The target is a class I SAM-dependent methyltransferase from Actinomycetes, possibly a single domain of the full protein.

Target sequence: MIADLAHRAAPSGRGRLLDLACGTGQLAFPLRGWFADVWAVDAEPEMTEMVRAKAIATGAAARVRAVTAGAEDLHSEPGAFELIVIGNAFHRLRRDPVAQRAFAWLEPGGCLALCWSTGPWTGPRDWQRALDSLLRTWQNALGASGRVPAGWDQARQQVPDHDVLSRAGFEPVGRHEFSVEHHWTIRELAGYIRSTSFLPPPVLADHTAEFDAGLTGELSRHMANDCLTETVSFAYELVRKPSSA

Starting nanobody, numbered sequentially along the chain: QVQLVESGGGSVQAGGSLRLSCAASGSVSSIQVMAWFRQAPGKGREGVAVIDKSGRTADAVKGRFTISQDNAKNTLYLQMNSLKPEDTAMYYCAAVVISANLGEMLRADLIDYWGQGTQVTVSS

The two are predicted to dock like this:
């Protein structure tokens, strides 16, 4: 996915990337090689702390800059960015204001990519359904049901993302899908869940050990060779600011 | 392509005052945040104060230092009062082309442009 996205966006190698609502930087770090400067922005301090630590550990600290901010707190002159990426987050943002800001911040001919991936709690396998039920139970018990926006699918069904982007002035470039087989240990799966907005460390708080034990108790019987297997779908929608804009 | 030139540094006795200036030139319309940083011997650069285009500020030196700007002259100021020997450092003007929460902008790793620095020495 990343190399295909980068080739279609065709960055100069000297420009700036914005990873908006970056989480732990799953888009910023693989993309960093195509840009001189990367701004990884997230409203959650825990996420930007992890990005900062990863940038140091991978020798990328001079290139990848983690910034704790909401999207509404960013201000820039037009043309500051060659590419803006939003991974698994656009549905949780105010889509029209964010699209309008992204359009203004992009240089002429610059791109916006909306990226998404399926979580391990999606799909047809019995362990995936068991995981989904477990996560919903824990979110309800901790008062965190709003962190998985139940209505975001409804808003996207009524006004698809491509209509929002078209209204902001973007031209479509394409939509591309990829599938990859992935293997989880329970430890890896627990860590992944904590890196999401679904049940992050502040939400789990003192219950982390209990959650991990519940995860083990529900999923161990589904394991083969100490792994849980899934097919992960990745997709991105790429749009462009007209060169004449 | 922003150039930053500091002036106003020098030696002063403890309890004294200094006013630093920074003239910005080049692509100054792109600047969203201006800042003062300082570096004491053997230390890293630390943020002192930041100001955005609208005049909002954040600082790390309570009540003694005041950042201000004259947008018509593209000039940044730092008024330093009640100076202490621990304020002895090289003082740097800094600029960033993207603004975020102002407290975040006190971080040296977010700075796009640096001046050459001006020395401030406070004797006891």
């Amino acid at each position: 996915m990343i190399a295909d996205l980068a080739h279609r966006a065709a960055p100069s190698g000297r420009g700036r990337l914005l990873d908006l609502a970056c989480g732990t930087g799953q888009l910023a770090f693989p993309l960093r090689g195509w840009f001189a400067d990367v701004w990884a922005v997230d409203a959650e301090p825990e996420m930007t702390e992890m990005v900062r630590a990863k940038a140091i550990a991978t020798g990328a600290a001079a290139r990848v800059r983690a910034v704790t901010a909401g999207a509404e707190d960013l201000h820039s002159e037009p043309g500051a960015f060659e590419l803006i990426v939003i991974g698994n987050a656009f549905h949780r943002l105010r889509r029209d204001p964010v699209a309008q800001r992204a359009f203004a911040w992009l240089e002429p001919g610059g791109c916006l990519a909306l990226c998404w991936s399926t979580g391990p709690w999606t799909g047809p396998r019995d362990w995936q359904r068991a995981l989904d039920s477990l996560l919903r139970t824990w979110q309800n018990a901790l008062g965190a049901s709003g962190r998985v926006p139940a209505g975001w699918d409804q808003a996207r069904q009524q006004v698809p993302d491509h209509d929002v982007l078209s209204r902001a002035g973007f031209e479509p470039v394409g939509r591309h899908e990829f599938s990859v087989e992935h293997h989880w240990t329970i430890r890896e799966l627990a860590g992944y869940i904590r890196s999401t907005s679904f049940l992050p460390p502040p939400v789990l708080a003192d219950h982390t050990a209990e959650f991990d034990a519940g995860l083990t108790g529900e999923l161990s019987r589904h394991m083969a060779n100490d792994c849980l297997t899934e097919t992960v779908s990745f997709a991105y929608e790429l749009v462009r600011k007209p060169s004449s804009a | 392509q922003v150039q930053l030139v500091e002036s106003g540094g020098g030696s002063v006795q403890a309890g004294g005052s200094l006013r630093l200036s920074c003239a910005a030139s080049g692509s100054v319309s792109s600047i969203q945040v201006m800042a003062w940083f300082r570096q004491a011997p053997g230390k890293g650069r630390e943020g002192v104060a930041v100001i955005d285009k609208s005049g909002r500020t954040a600082d790390a030196v309570k009540g003694r230092f005041t950042i201000s700007q004259d947008n018509a002259k593209n000039t940044l100021y730092l008024q330093m009062n009640s100076l202490k020997p621990e304020d002895t450092a090289m003082y740097y003007c800094a600029a960033v082309v993207i603004s975020a929460n102002l407290g975040e902008m006190l971080r040296a790793d977010l700075i796009d442009y640096w001046g050459q620095g001006t020395q401030v020495t406070v004797s006891s």

Every structure here is computed, and every verdict on binding is a prediction drawn from those structures, not a measurement.

The first design makes three mutations in CDR3: I to L at position 98, S to R at position 99 and E to R at position 104. The predicted verdict is destabilizing for binding. In the starting design, I98 rests against target R16, W39 and F81, S99 shares a backbone hydrogen bond with target H75, and E104 forms a salt bridge with target R52. The variant cannot be placed reliably on the target. Arginine at 104 could repel R52, but the mutations arrive together and none can be singled out. The starting design remains the current lead.

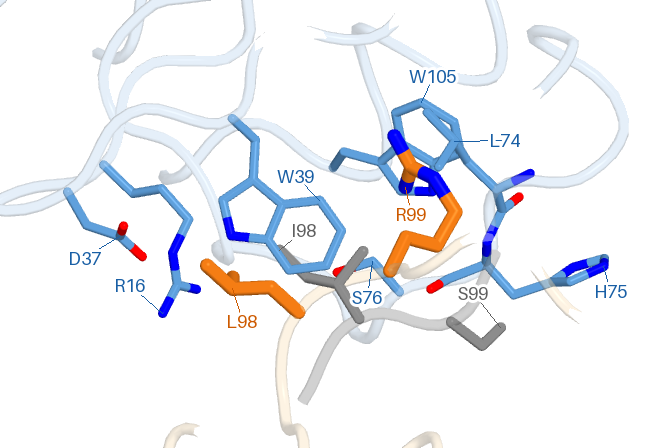
I to L at position 98 and S to R at position 99, laid onto the earlier pose near target R16, W39 and H75, with old side chains gray, new ones orange and target residues blue. The close-ups each come from a single predicted structure, whose polar contacts are dashed; some don't hold up in repeat predictions, and the text doesn't count them.

The I to F change at position 98, made alone, is predicted to hurt binding. Phenylalanine might seem a natural partner for the target's aromatic W39 and F81, yet the model finds no dependable binding arrangement. A flat ring may fit poorly where the compact, branched isoleucine sits. The current lead keeps I98.

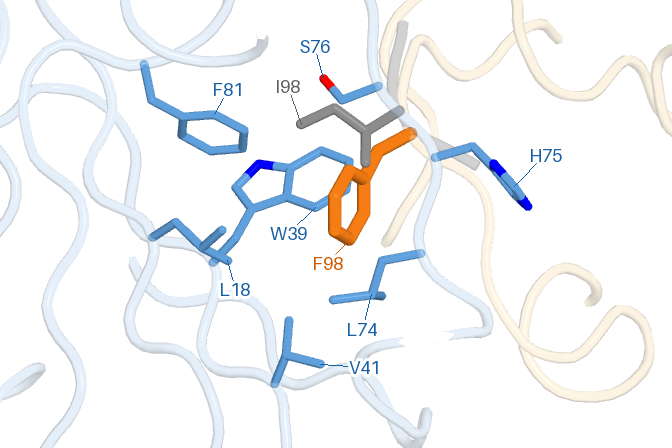
I to F at position 98, with target W39, L74, S76 and F81.

Binding is next evaluated for Q to N at position 32, in CDR1, and is predicted to suffer. Binder Q32 lies against target H75 and S76 and hydrogen bonds to E77, whereas the variant has no well-defined placement. Asparagine offers the same amide on a side chain one carbon shorter, so reach may be what matters. Q32 stays.

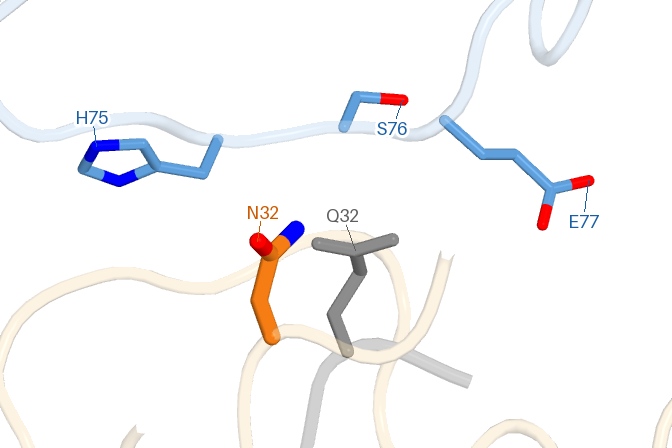
Q to N at position 32, with target H75, S76 and E77.

For I to W at position 98, the computed verdict is destabilizing. The packing of I98 on target R16, W39 and F81 gives way to an uncertain pose. As with phenylalanine, the likely lesson is that a larger hydrophobic side chain does not necessarily fit a hydrophobic patch better. The current lead is unchanged.

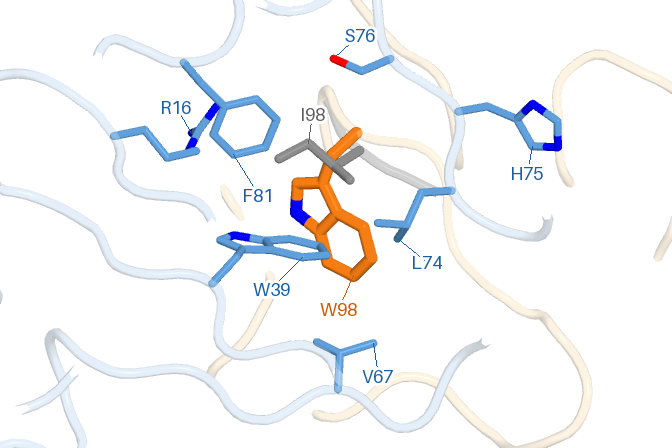
I to W at position 98, laid onto the earlier pose beside target R16, W39 and F81.

The D to N change at position 109, in CDR3, is expected to hurt binding. Binder D109 makes a backbone hydrogen bond with target R65, and the variant does not settle convincingly on the target. Asparagine could make the same backbone bond, so that contact does not explain the result. Losing a negative charge near the arginine is one possible cause. The mutation is dropped.

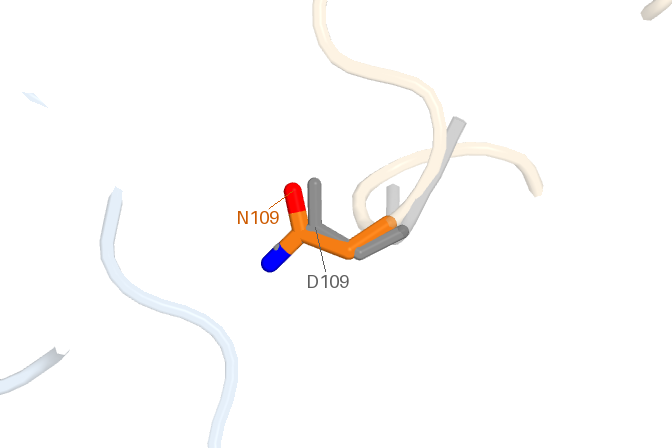
D to N at position 109, with no target residue near enough to be drawn.

Binding is evaluated for three CDR3 mutations together, V to I at position 97, D to E at position 109 and I to Y at position 111, and is predicted to improve. Binder V97 only grazes target R16, H75 and S76, while the slightly larger I97 packs against R16. E109 trades the backbone hydrogen bond with target R65 for a marginal contact, and position 111 only brushes R65 before and after. Elsewhere, binder I98 loses its packing on R16, and binder L110 its packing on R65. These mixed changes do not clearly explain the gain, and no one mutation can take the credit. All three carry forward in the new lead.

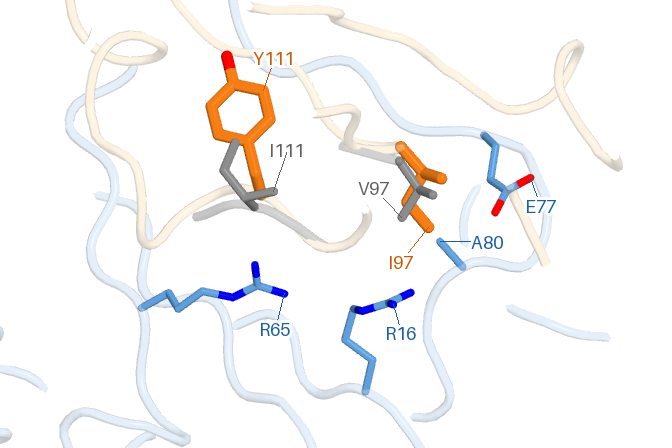
V to I at position 97 and I to Y at position 111, with target R16, R65, E77 and A80.

For N to P at position 101, in CDR3, the predicted verdict is stabilizing. N101 hydrogen bonds to the backbone of target T68, whereas P101 gives up that bond and nestles against target A69 and D73. Binder S30 also comes to rest on target E77 and I98 regains R16, though binder E104 loses its packing on target V67. Proline restricts the backbone, so it may hold the loop in a suitable shape while presenting a small nonpolar surface. P101 joins the current lead.

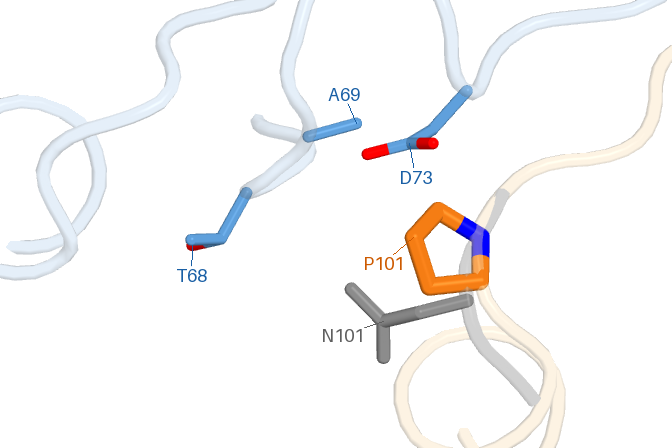
N to P at position 101, with target T68, A69 and D73.

The P to F change at position 101 is predicted to hurt binding badly. The packing on target A69 and D73 disappears, the new ring makes only glancing contact with T68, and binder I98 loses R16. Taken with the asparagine result, this suggests that proline's compactness and rigidity matter more than hydrophobicity alone. P101 is retained.

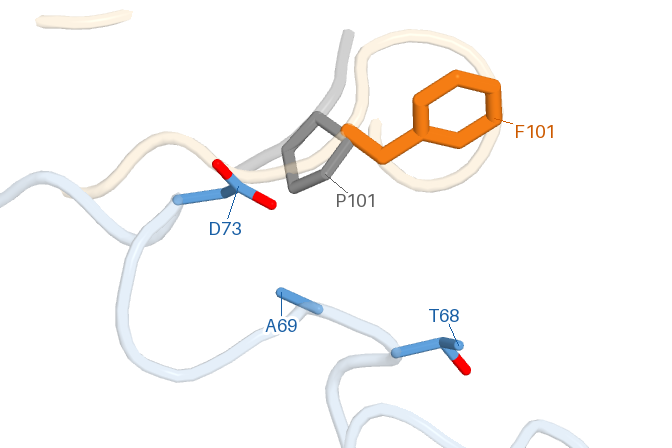
P to F at position 101, with target T68, A69 and D73.

Binding is evaluated for S to A at position 29 in CDR1, together with L to R at position 110 and D to H at position 112 in CDR3, and is predicted to fall sharply. In the current lead, S29 scarcely reaches target E77. L110 packs on target W39 and V67 and makes a backbone hydrogen bond with R65, while D112 forms salt bridges with target R16 and R65, despite lying near the like-charged D37. The variant has no trustworthy pose. Adding a positive charge and removing a negative one beside these arginines is plausibly costly, although the effects cannot be separated. None of the three is kept.

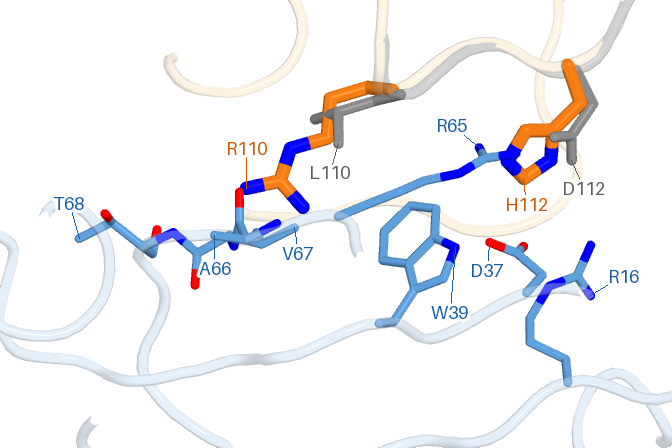
L to R at position 110 and D to H at position 112, laid onto the earlier pose near target R16, D37, W39, R65 and V67.

For K to W at position 53, in CDR2, the computed verdict is roughly neutral. Binder K53, which forms a salt bridge with target E77 in the starting design, has only faint contact with it in the current lead. W53 leans on target H75 instead. Binder E104 regains V67, but I98 loses its packing on target R16 and D112 its salt bridge to the same residue. The gains and losses may cancel, or this position may simply be permissive. The current lead keeps K53.

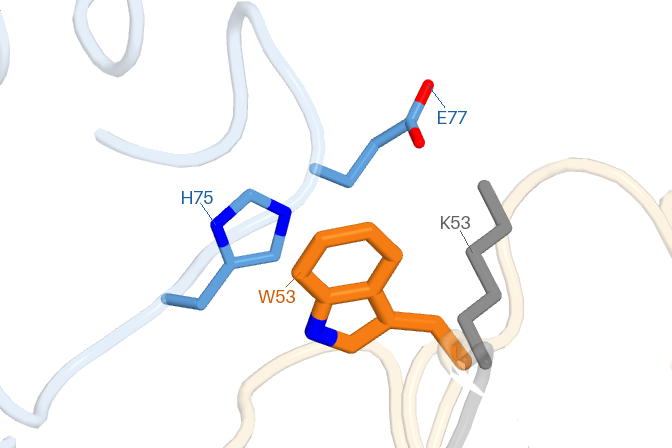
K to W at position 53, with target H75 and E77.

The L to D change at position 110 is expected to hurt binding severely. Leucine covers target W39 and V67 while its backbone bonds to R65, and with aspartate the model cannot locate the nanobody with any confidence. Because this mutation stands alone, it shows that position 110 is itself sensitive. A short, charged side chain is probably a poor match for this nonpolar strand surface, even with an arginine nearby. L110 stays.

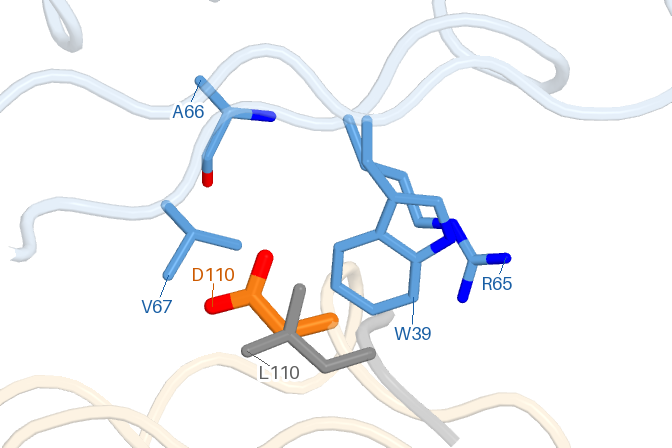
L to D at position 110, with target W39, R65 and V67.

Binding is evaluated for S to A at position 30, L to Y at position 110 and Y to I at position 111, and is predicted to be much weaker. Beforehand, binder S30 rests on target E77, L110 covers W39 and V67, and Y111 just brushes R65. Afterwards, the pose is unresolved. The result fits a preference for leucine at 110, but the other two mutations prevent a firm conclusion about tyrosine there. The current lead stands.

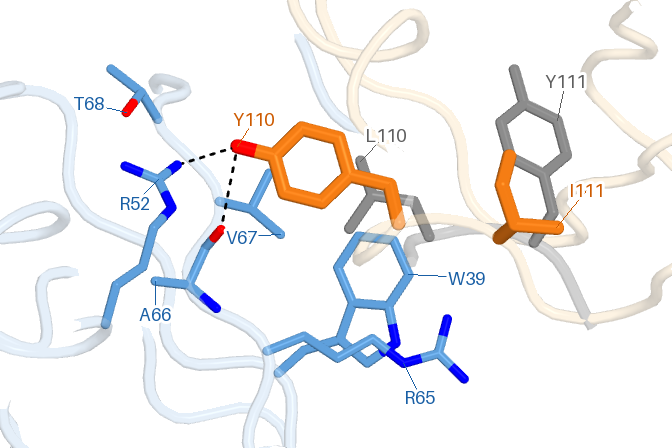
L to Y at position 110 and Y to I at position 111, with target W39, R52, R65 and V67.

For V to T at position 28, I to H at position 97 and E to D at position 109, the predicted verdict is strongly destabilizing. Binder position 28 has no consistent contact with the target in either form, and position 109 stays at the fringe of target R65. In the current lead, I97 makes a backbone-to-backbone hydrogen bond with target E77, whereas H97 only packs against that residue. Binder L110 also loses its packing on target W39. Either loss could contribute, and the set is discarded.

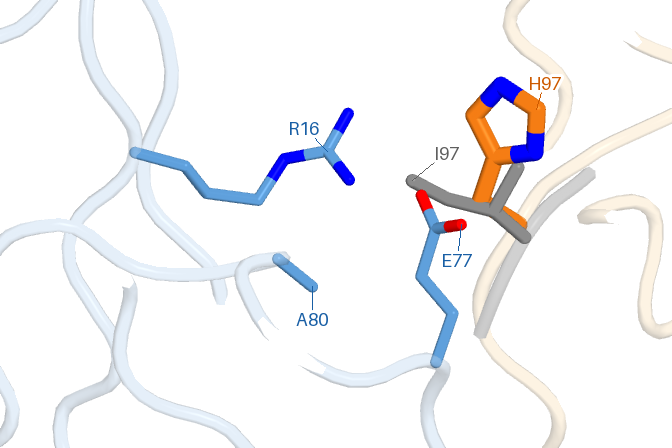
I to H at position 97, with target R16, E77 and A80.

The I to H change at position 97, now on its own, is predicted to hurt binding. The backbone hydrogen bond with target E77 is again lost, and H97 merely skims S76 and E77, although binder I98 gains packing on target A80. Branched isoleucine may support the backbone geometry that this bond needs. The decline is smaller than in the previous design, suggesting that the mutation at 28 or 109, or both, adds to the cost there. I97 is kept.

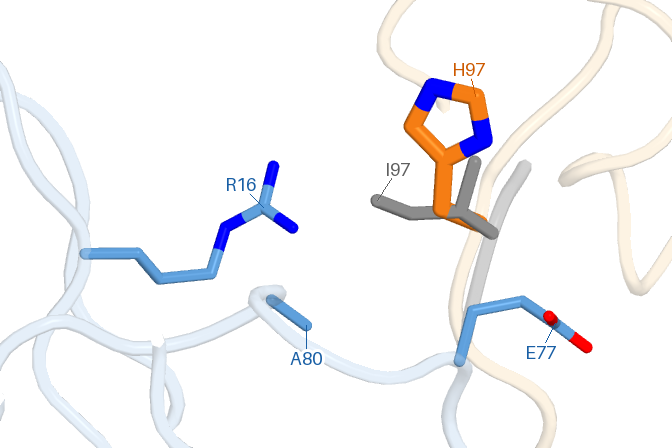
I to H at position 97 as a single mutation, with target R16, E77 and A80.

Binding is evaluated again for I to F at position 98, this time in the current lead, and is predicted to weaken. Here the ring finds a place, keeping target W39 and F81 and exchanging R16 for L74 and S76. Binder E104 gains packing on target V67, while D112 loses its salt bridge with R16. These contacts do not readily explain the decline, but the preference for isoleucine now holds in two backgrounds. I98 stays.

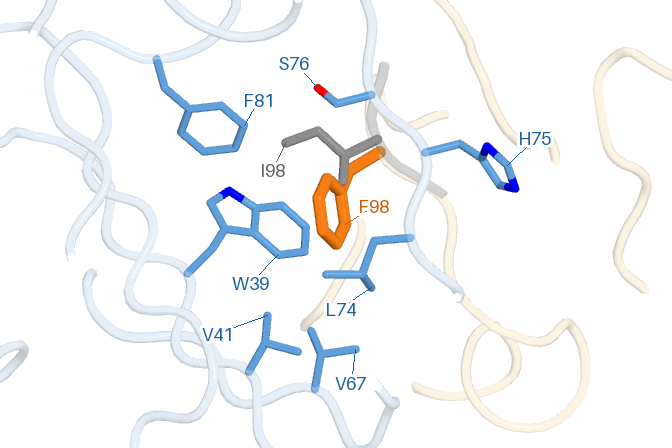
I to F at position 98, with target W39, L74, S76 and F81.

For E to N at position 104, the computed verdict is stabilizing. Binder E104 forms a salt bridge with target R52, packs on T68 and hydrogen bonds to the T68 backbone. N104 keeps the T68 interactions and gives up the salt bridge. Binder A100 gains packing on target V67, while I98 and D112 both lose their contacts with R16. A shorter, neutral side chain may let the loop sit closer to the target strand, and exposed salt bridges often contribute little because water competes for both charges. N104 is carried forward.

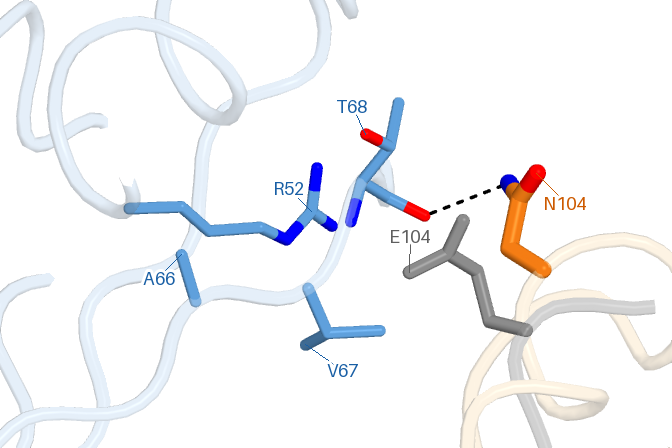
E to N at position 104, with target R52, V67 and T68.

This design is the best overall. It differs from the start by V to I at position 97, N to P at 101, E to N at 104, D to E at 109 and I to Y at 111. Its predicted binding is far better than that of the starting nanobody, although its modelled interface is only moderately confident.

Final sequence: QVQLVESGGGSVQAGGSLRLSCAASGSVSSIQVMAWFRQAPGKGREGVAVIDKSGRTADAVKGRFTISQDNAKNTLYLQMNSLKPEDTAMYYCAAVIISAPLGNMLRAELYDYWGQGTQVTVSS

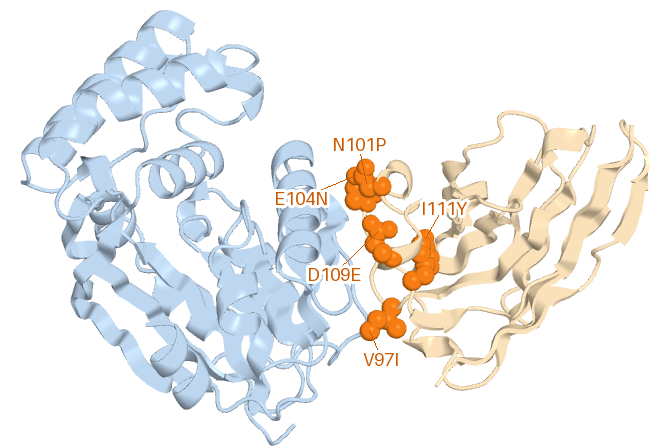
The whole final complex, with the target pale blue, the binder pale orange and the side chains that differ from the start shown as orange spheres.

Against this target, the predictions favor an interface carried mainly by CDR3, with medium-sized aliphatic side chains on the nonpolar surface. Binder I98 sits against target W39, L74, S76 and F81, and L110 covers W39 and V67, with binder V96 and A100 adding to the packing. Backbone hydrogen bonds join binder I97 to target E77, S99 to H75, and both E109 and L110 to R65. Position 101 favors a compact, rigid proline against target A69 and D73, and position 104 a short, neutral amide that bonds to the T68 backbone. In CDR1, glutamine is preferred to asparagine at 32, beside target S76.

Acidic residues at binder positions 109 and 112, near target R65, appear worth keeping, although 112 is never varied alone. The modelled salt bridges to target R16 and R52 seem dispensable, and binder position 53 tolerates either lysine or tryptophan. The predictions argue against large aromatic rings at 98 or 101, histidine at 97, and replacing the leucine at 110, most clearly with aspartate.